Researcher: Let's start with the surface this binder covers on an arsenate reductase from Alphaproteobacteria, an enzyme that converts arsenate to arsenite. What is it made of?

Modeller: It is a mixed patch: part of a helix, two strand segments and several loops, including the stretch near the chain's end. It offers greasy and aromatic spots, an acidic residue and several lysines. The binder is a nanobody, a single antibody domain that reaches its target mainly through three loops, CDR1 to CDR3. Everything said here about structure or binding comes out of a prediction model, not a laboratory measurement.

Researcher: These are the two chains, each numbered sequentially from its first residue.

Target: MLKDSTLKVWGLKNCDTCKKATKWLDAENIDYEFLDIRNPTPDQATLKHWLSEAGDKILINRRSTSWRNLSDEQKNSTTEQQFLTLITENPTLIKRPVFVKHSVKQDEKTQITVGFNAKNPPF

Starting nanobody: EVQLVESGGGLVQTGGSLRLSCTASGSISNFVYMGWYRQVPGTQYELVAGITRRGRIYYEDSVKGRFTISRDNAKNTLYLQMNSLKPEDTGMYYCAGLTLLSLGYSWGQGTQVTVSS

Where do they meet in the model?

Modeller: In CDR1, the binder's Val32 sits on the target's Ile30, and Tyr33 reaches Lys119 and Pro121. In CDR2, Thr52 and Arg54 meet Glu28, while Tyr58 lies by Trp24, Ala118 and Lys119. In CDR3, Leu98 rests on Phe123, and Tyr105 bonds to Asn120 and Pro121. This design is the first parent; a variant replaces it only if it is predicted to bind better.

Researcher: I only have budget for variants that improve binding. Does methionine in place of Tyr33 plus glycine in place of Tyr58 qualify? Tyr33's side chain hydrogen-bonds to the target's Lys119 backbone and sits against Pro121. Tyr58 hydrogen-bonds to Trp24 and covers Ala118 and Lys119.

Modeller: It doesn't; predicted binding goes down, and the parent stays. The model finds no reliable placement for either new residue. Probably the loss of two aromatic, hydrogen-bonding side chains hurts, but the pair can't be split.

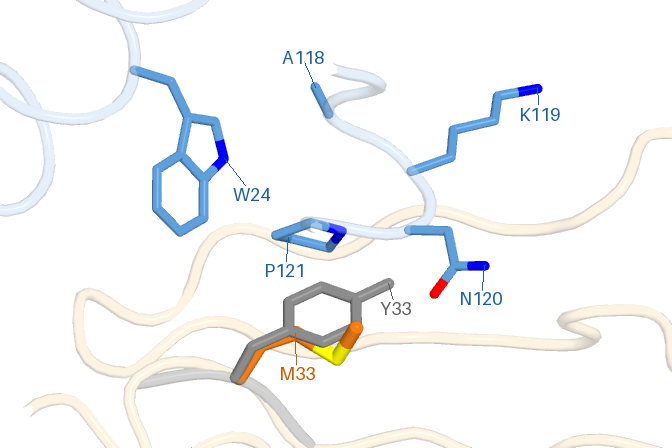
Methionine in place of Tyr33, laid onto the earlier pose, near the target's Trp24, Lys119 and Pro121; old side chain gray, new one orange, target residues blue. These views use one predicted model apiece and draw its polar contacts as dashes; the text goes by what most predictions agree on, which may be fewer bonds.

Researcher: Does the variant with glycine in place of Tyr105 still hold onto the target as well as before? This CDR3 tyrosine's side chain hydrogen-bonds to the target's Asn120 and to the backbone of Pro121.

Modeller: No, it is predicted to hold on less well, so Tyr105 stays. The new contacts can't be read with confidence. Glycine has no side chain to make those two bonds, which is the likely reason.

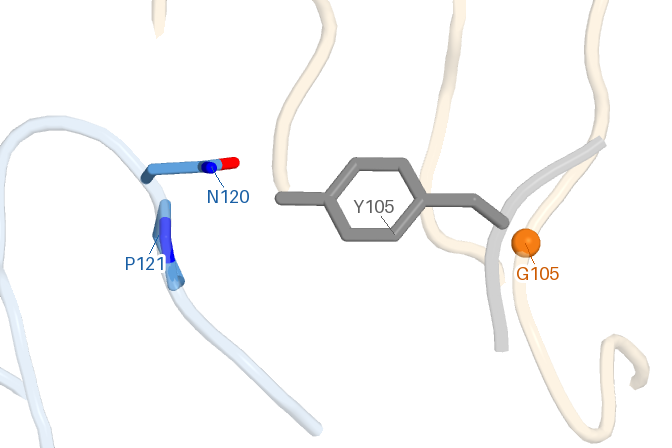
Glycine in place of Tyr105, laid onto the earlier pose, with the target's Asn120 and Pro121.

Researcher: Is the variant with arginine in place of Leu98 an improvement over the parent? Leu98, in CDR3, packs against the target's Phe123.

Modeller: No, it's a step backward in the prediction, and the parent is unchanged. Arginine's position is uncertain. A charged side chain is probably a poor partner for the greasy ring of Phe123.

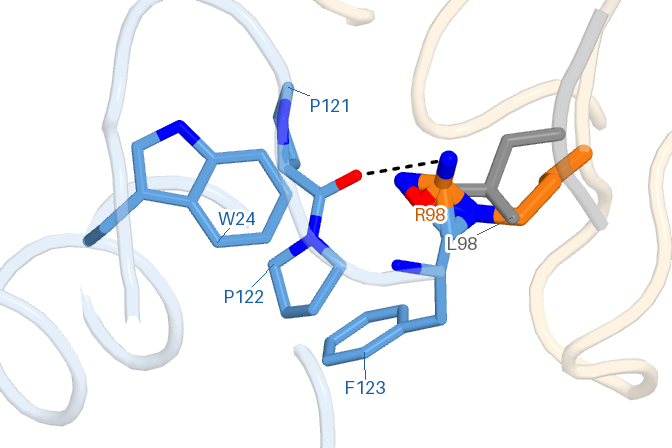
Arginine in place of Leu98, with the target's Trp24, Pro121, Pro122 and Phe123.

Researcher: Assess whether isoleucine in place of Tyr58 damages binding. It is the same CDR2 tyrosine as before, bonded to the target's Trp24 and lying on Ala118 and Lys119, now changed alone.

Modeller: It does; predicted binding suffers, and Tyr58 stays. No dependable contacts emerge for the isoleucine. It is greasy but has neither ring nor hydroxyl, so losing one or both is the likely cause.

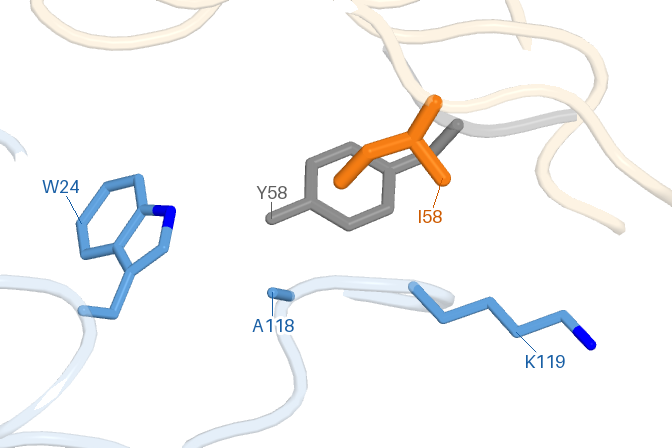
Isoleucine in place of Tyr58, with the target's Trp24, Ala118 and Lys119.

Researcher: Which better describes the variant with leucine in place of Tyr33 and alanine in place of Tyr58: a stronger binder than the parent, or a weaker one? The old contacts are Lys119 and Pro121 for Tyr33, and Trp24, Ala118 and Lys119 for Tyr58.

Modeller: A weaker one, by prediction; neither substitution is kept. The model commits to no position for either residue. Both replacements are nonpolar and lack a ring, which plausibly costs contacts, though the two effects are mixed here.

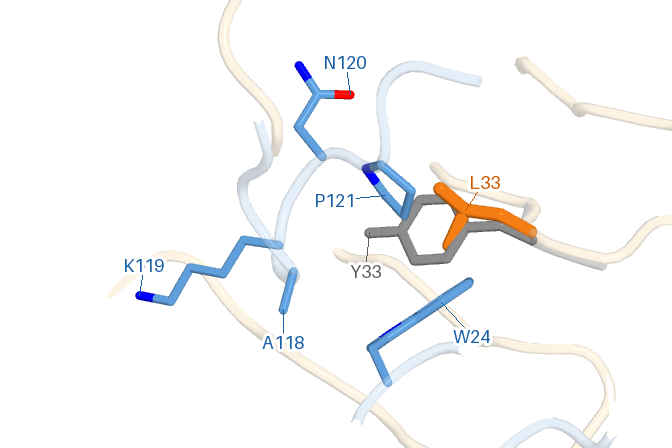
Leucine in place of Tyr33, laid onto the earlier pose, near the target's Trp24, Lys119 and Pro121.

Researcher: In what direction, if any, would histidine in place of Val32 move binding? Val32, in CDR1, nestles against the target's Ile30.

Modeller: Downward, the model expects, so valine remains. Histidine's own contacts are unresolved. It is more polar than valine and probably suits a greasy neighbor like Ile30 less well.

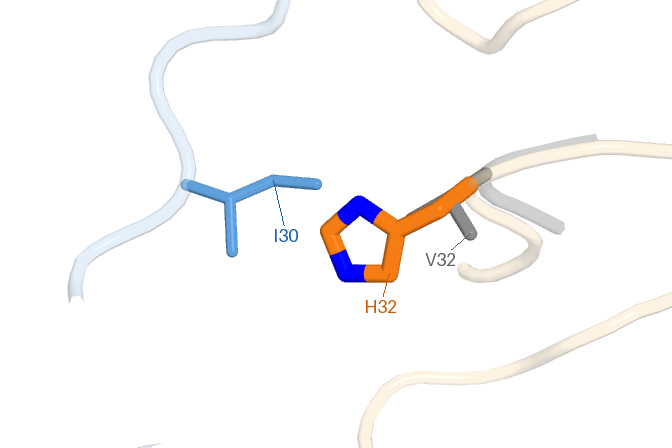
Histidine in place of Val32, beside the target's Ile30.

Researcher: Does tryptophan in place of Tyr33 together with valine in place of Arg54 qualify as an improvement worth paying for? Tyr33 holds Lys119 and Pro121. Arg54's side chain bonds to the target's Ala27 backbone, while its own backbone bonds to Glu28, which it also packs against.

Modeller: It doesn't; binding is predicted to drop, and the parent stands. Neither new residue is placed with confidence. Valine can't make a side-chain hydrogen bond, a likely part of the loss, but tryptophan's share is unknown.

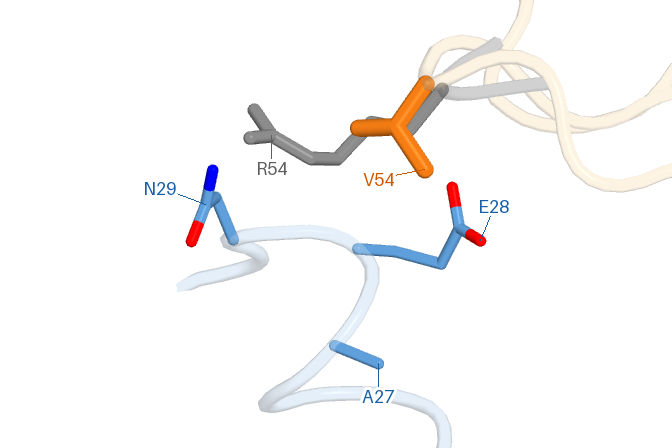
Valine in place of Arg54, near the target's Ala27, Glu28 and Asn29.

Researcher: Does the variant with arginine in place of Tyr105 hold onto the target as well as before? The tyrosine bonds to Asn120 and to the backbone of Pro121.

Modeller: Yes, and even better, according to the prediction. Arg105 joins the parent. It makes the same two listed bonds, to the target's Asn120 and the Pro121 backbone, so the contacts show that arginine can fill the role but not why it gains.

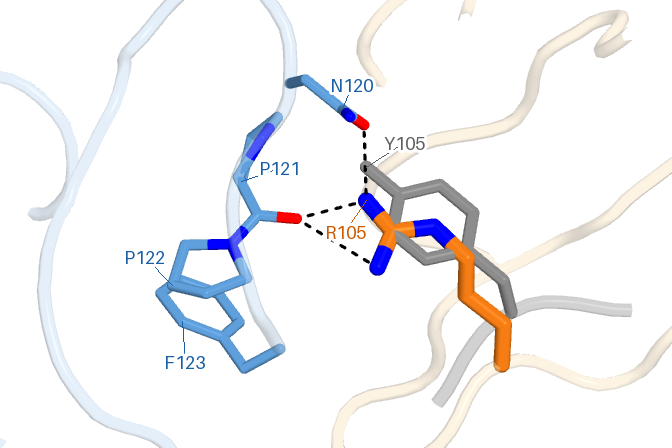
Arginine in place of Tyr105, with the target's Asn120, Pro121, Pro122 and Phe123.

Researcher: Is the variant with leucine in place of Tyr33, this time alone, an improvement over the new parent? Tyr33 still bonds to the Lys119 backbone and touches Pro121.

Modeller: No, it's a large predicted step backward, and Tyr33 stays. The leucine has no trustworthy placement. It can't form the tyrosine's side-chain hydrogen bond, and that probably matters, along with the lost ring.

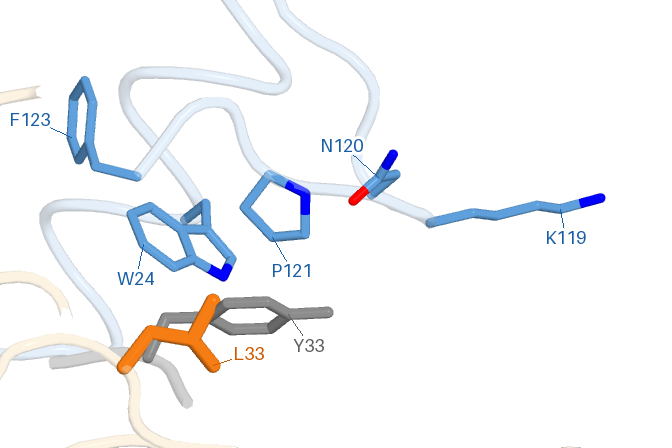
Leucine in place of Tyr33, with the target's Trp24, Lys119, Asn120, Pro121 and Phe123.

Researcher: Assess whether lysine in place of Thr52 plus valine in place of Arg105 damages binding. Thr52, in CDR2, packs on the target's Trp24 and Glu28 and hydrogen-bonds to Glu28. Arg105 bonds to Asn120 and Pro121.

Modeller: It does; predicted binding suffers badly, and both substitutions are dropped. Neither residue settles into a clear position. Valine can't replace arginine's side-chain bonds, a likely contributor. Lysine's charge should suit Glu28, so charge doesn't explain any harm from that half.

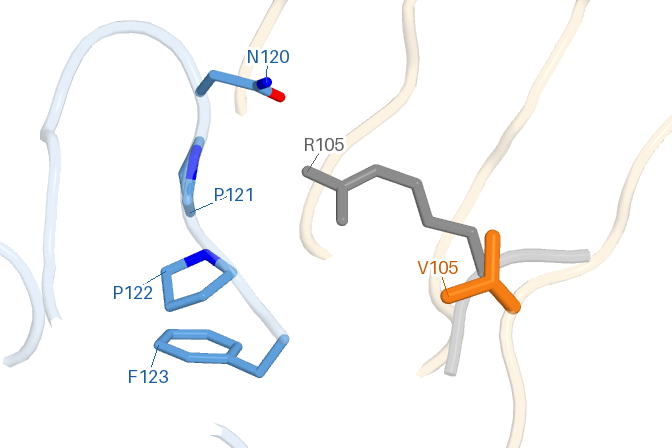
Valine in place of Arg105, laid onto the earlier pose, with the target's Asn120, Pro121, Pro122 and Phe123.

Researcher: Which better describes the variant with phenylalanine in place of Tyr58 and asparagine in place of Leu103: stronger than the parent, or weaker? Tyr58 bonds to Trp24 and covers Ala118 and Lys119. Leu103, in CDR3, packs among the target's Phe99, Val100, Lys101, Gln111, Ile112 and Phe123, with a backbone bond to Gln111.

Modeller: A stronger binder, the model predicts, and both substitutions carry forward. Phe58 keeps Ala118 and Lys119 but gives up the Trp24 bond. Asn103 now meets Glu108 and Gln111, and its side chain bonds to the Lys109 backbone. Elsewhere, the binder's Tyr33 and Arg56 gain contact with Trp24. Keeping the ring at 58 may help, but the pair shares the credit.

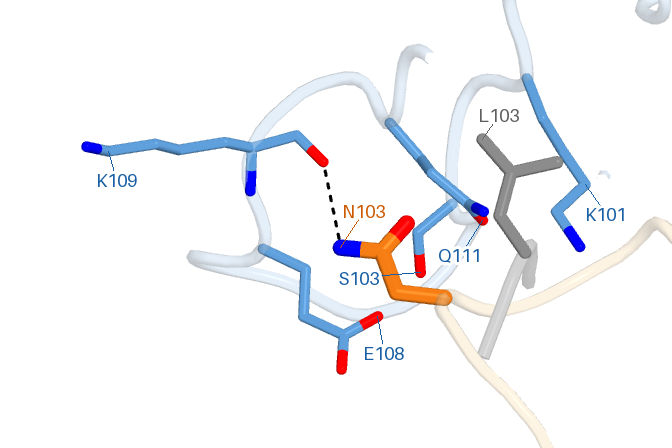
Asparagine in place of Leu103, with the old binder laid onto the new pose, near the target's Lys101, Ser103, Glu108, Lys109 and Gln111.

Researcher: In what direction would glutamate in place of Thr52 with glycine in place of Ser102 move binding? Thr52 touches Trp24 and Glu28. Ser102, in CDR3, packs on the target's Lys105 and makes a backbone bond to Lys101.

Modeller: Sharply downward, by prediction, so the parent is unchanged. The contacts of both new residues are unclear. Glutamate would bring negative charge near the target's own Glu28, a plausible problem, though the glycine may contribute.

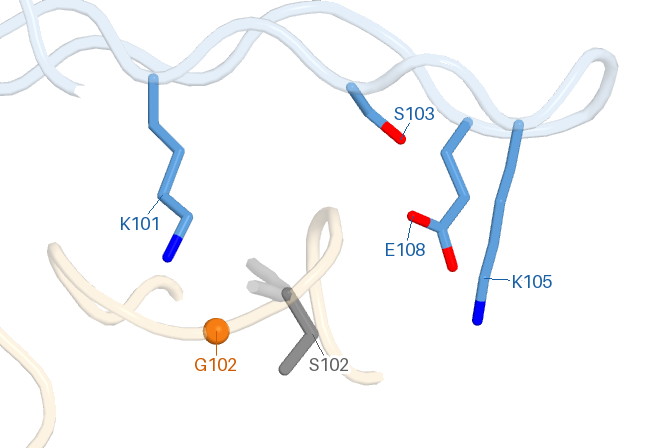
Glycine in place of Ser102, with the target's Lys101, Ser103, Lys105 and Glu108.

Researcher: My budget still covers only improvements. Does threonine in place of Arg54 qualify? Arg54 reaches the Ala27 backbone with its side chain and Glu28 with its backbone, and packs on Glu28.

Modeller: It qualifies; predicted binding goes up, and Thr54 enters the parent. It keeps the backbone bond and packing at Glu28, gives up Ala27, and adds a side-chain bond to Glu28. That bond from a small polar residue may account for the gain.

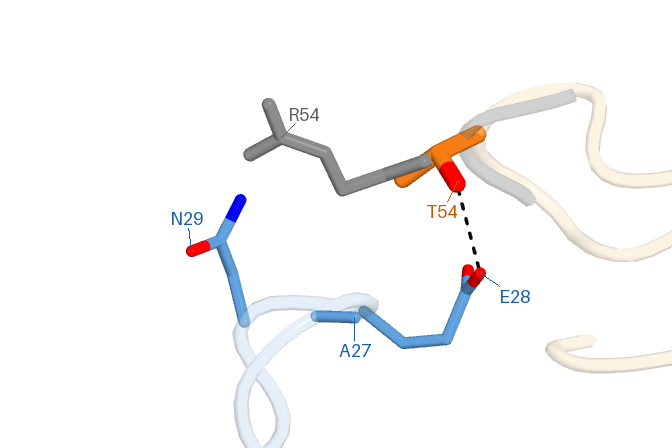
Threonine in place of Arg54, with the target's Ala27, Glu28 and Asn29.

Researcher: Does the variant with leucine in place of Phe58 and isoleucine in place of Tyr59 still hold on as well? Phe58 lies on the target's Lys119, and the neighboring Tyr59 only grazes it.

Modeller: No, it is predicted to hold on far less well; both aromatics stay. The model gives no firm contacts for either replacement. Losing the ring at 58 is a reasonable suspect, but the two changes aren't separated.

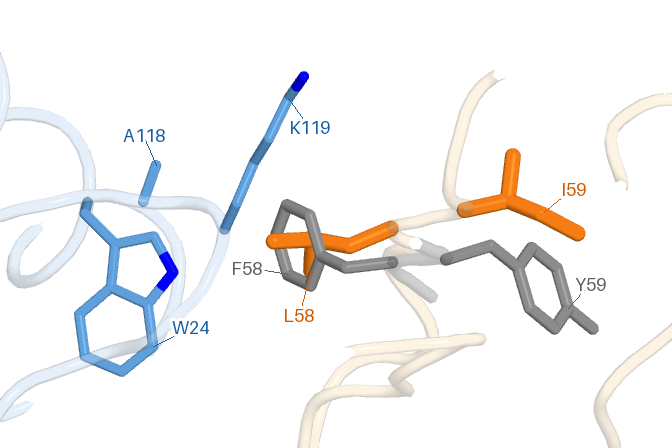
Leucine in place of Phe58 and isoleucine in place of Tyr59, with the target's Trp24, Ala118 and Lys119.

Researcher: Is the variant with glutamate in place of Thr99 and isoleucine in place of Asn103 an improvement over the parent? Thr99, in CDR3, makes a backbone bond to the target's Lys101. Asn103 contacts Glu108, Lys109 and Gln111.

Modeller: Yes, a predicted improvement, and both are carried forward. Glu99 keeps the Lys101 bond and adds a salt bridge with Lys105, a match of opposite charges. Ile103 spreads over Lys101, Ser103, Gln106, Lys109, Thr110 and Gln111, with a backbone bond to Gln106. The binder's Leu101 also gains contact with Lys105. These contacts plausibly help, but neither substitution can claim the gain alone.

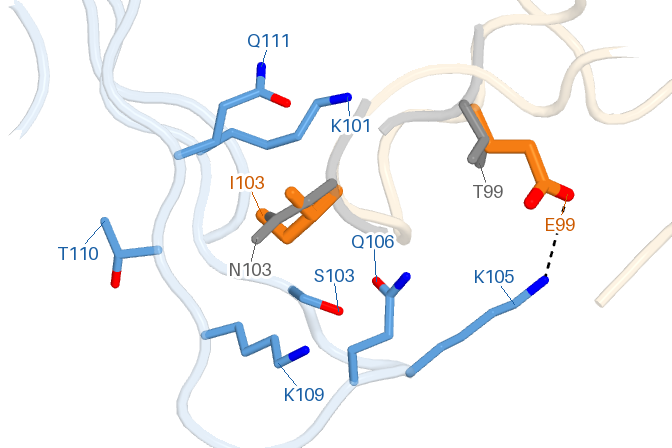
Glutamate in place of Thr99 and isoleucine in place of Asn103, with the target's Lys101, Lys105, Gln106, Lys109 and Gln111.

Researcher: Assess whether glutamine in place of Phe58 plus phenylalanine in place of Leu98 damages binding. Phe58 covers Ala118 and Lys119; Leu98 packs on Phe123.

Modeller: It does; predicted binding falls steeply, and the parent holds. Neither side chain can be placed reliably. Glutamine is polar and has no ring, which probably hurts at 58. The contacts don't show whether the larger phenylalanine at 98 matters.

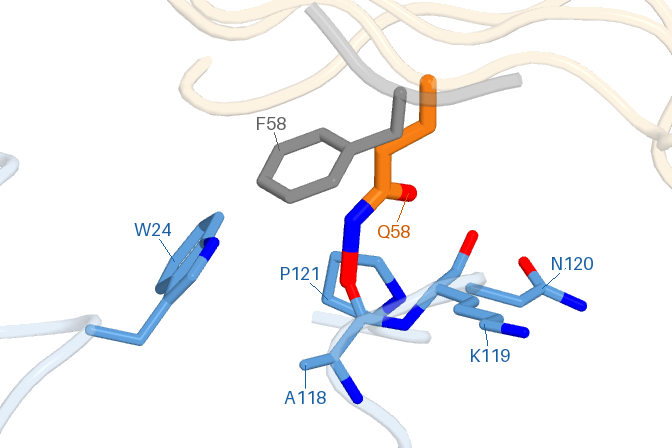
Glutamine in place of Phe58, with the target's Trp24, Ala118, Lys119, Asn120 and Pro121.

Researcher: Which better describes the variant with tyrosine in place of Leu100 and aspartate in place of Leu101: stronger or weaker? Both are in CDR3. Leu100 packs on the target's Ile30 and Phe123. Leu101 packs on Val104 and Lys105, with backbone bonds to Ser103, Val104 and Lys105.

Modeller: A weaker one, the model predicts, so both leucines stay. Here the new contacts are visible: Tyr100 bonds to the backbones of Ser5 and Asp31, and Asp101 still touches Lys105. But contact with Phe123 and Val104 goes, as does Glu99's salt bridge with Lys105. Those losses may outweigh the new bonds.

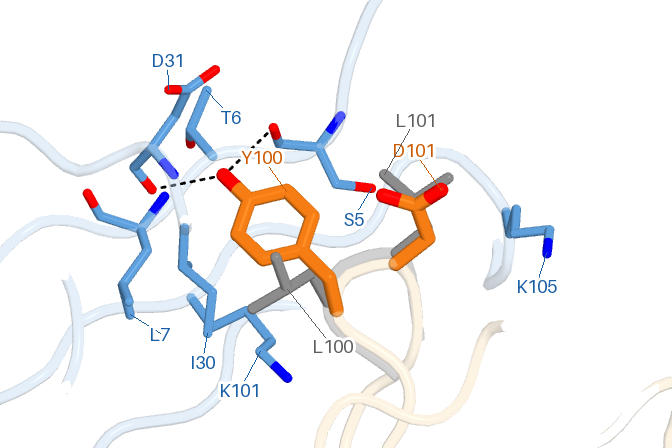
Tyrosine in place of Leu100 and aspartate in place of Leu101, with the target's Ser5, Ile30, Asp31, Lys101 and Lys105.

Researcher: In what direction would aspartate in place of Thr52 and phenylalanine in place of Tyr59 move binding? Thr52 bonds to Glu28 and packs on Trp24; Tyr59 makes a backbone bond to the target's Lys119.

Modeller: Strongly downward, in the prediction, and neither is adopted. Both new residues lack a confident position. Aspartate near Glu28 sets like charges together, a likely cost, but the change at 59 clouds the cause.

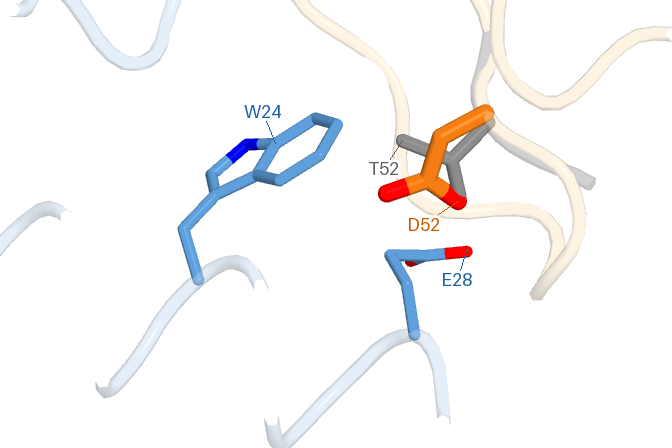
Aspartate in place of Thr52, laid onto the earlier pose, with the target's Trp24 and Glu28.

Researcher: So which design is the overall best, and how does it compare with the start?

Modeller: It is the current parent, carrying Thr54, Phe58, Glu99, Ile103 and Arg105. It is predicted to bind far better than the starting design, with moderate confidence in the modelled interface. Whether it binds in reality is unknown.

Final nanobody: EVQLVESGGGLVQTGGSLRLSCTASGSISNFVYMGWYRQVPGTQYELVAGITRTGRIFYEDSVKGRFTISRDNAKNTLYLQMNSLKPEDTGMYYCAGLELLSIGRSWGQGTQVTVSS

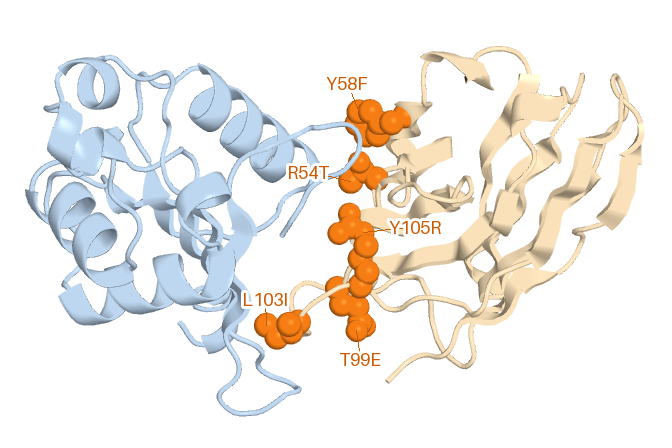
The whole final complex, target pale blue and binder pale orange, with side chains that differ from the start as orange spheres.

Researcher: What does this target want from a binder, then?

Modeller: The predictions favor a tyrosine at 33, beside Lys119 and Pro121; leucine alone there is costly. Position 58 favors an aromatic ring over Ala118 and Lys119. Phenylalanine is accepted in a winning pair, while isoleucine alone loses.

Near Glu28, they favor small, polar threonine at 54, and keeping Thr52. Acidic residues at 52 look unwise, though every change there came with another. Greasy residues suit 32, facing Ile30, and 98, facing Phe123; histidine and arginine, respectively, fare worse.

At 105, favor a side chain that can bond to Asn120 and Pro121: arginine beats tyrosine, and glycine loses. Along the lysine-rich strand and loop, Glu99 and Ile103 look useful as a pair, with Leu100 and Leu101 left in place. The binder's Arg56, paired with Glu28, and Asp61, paired with Lys119, also support the final model, but no substitution tests them.

Above all, avoid trading away rings at 33 and 58, putting charge against Phe123, or adding negative charge beside Glu28.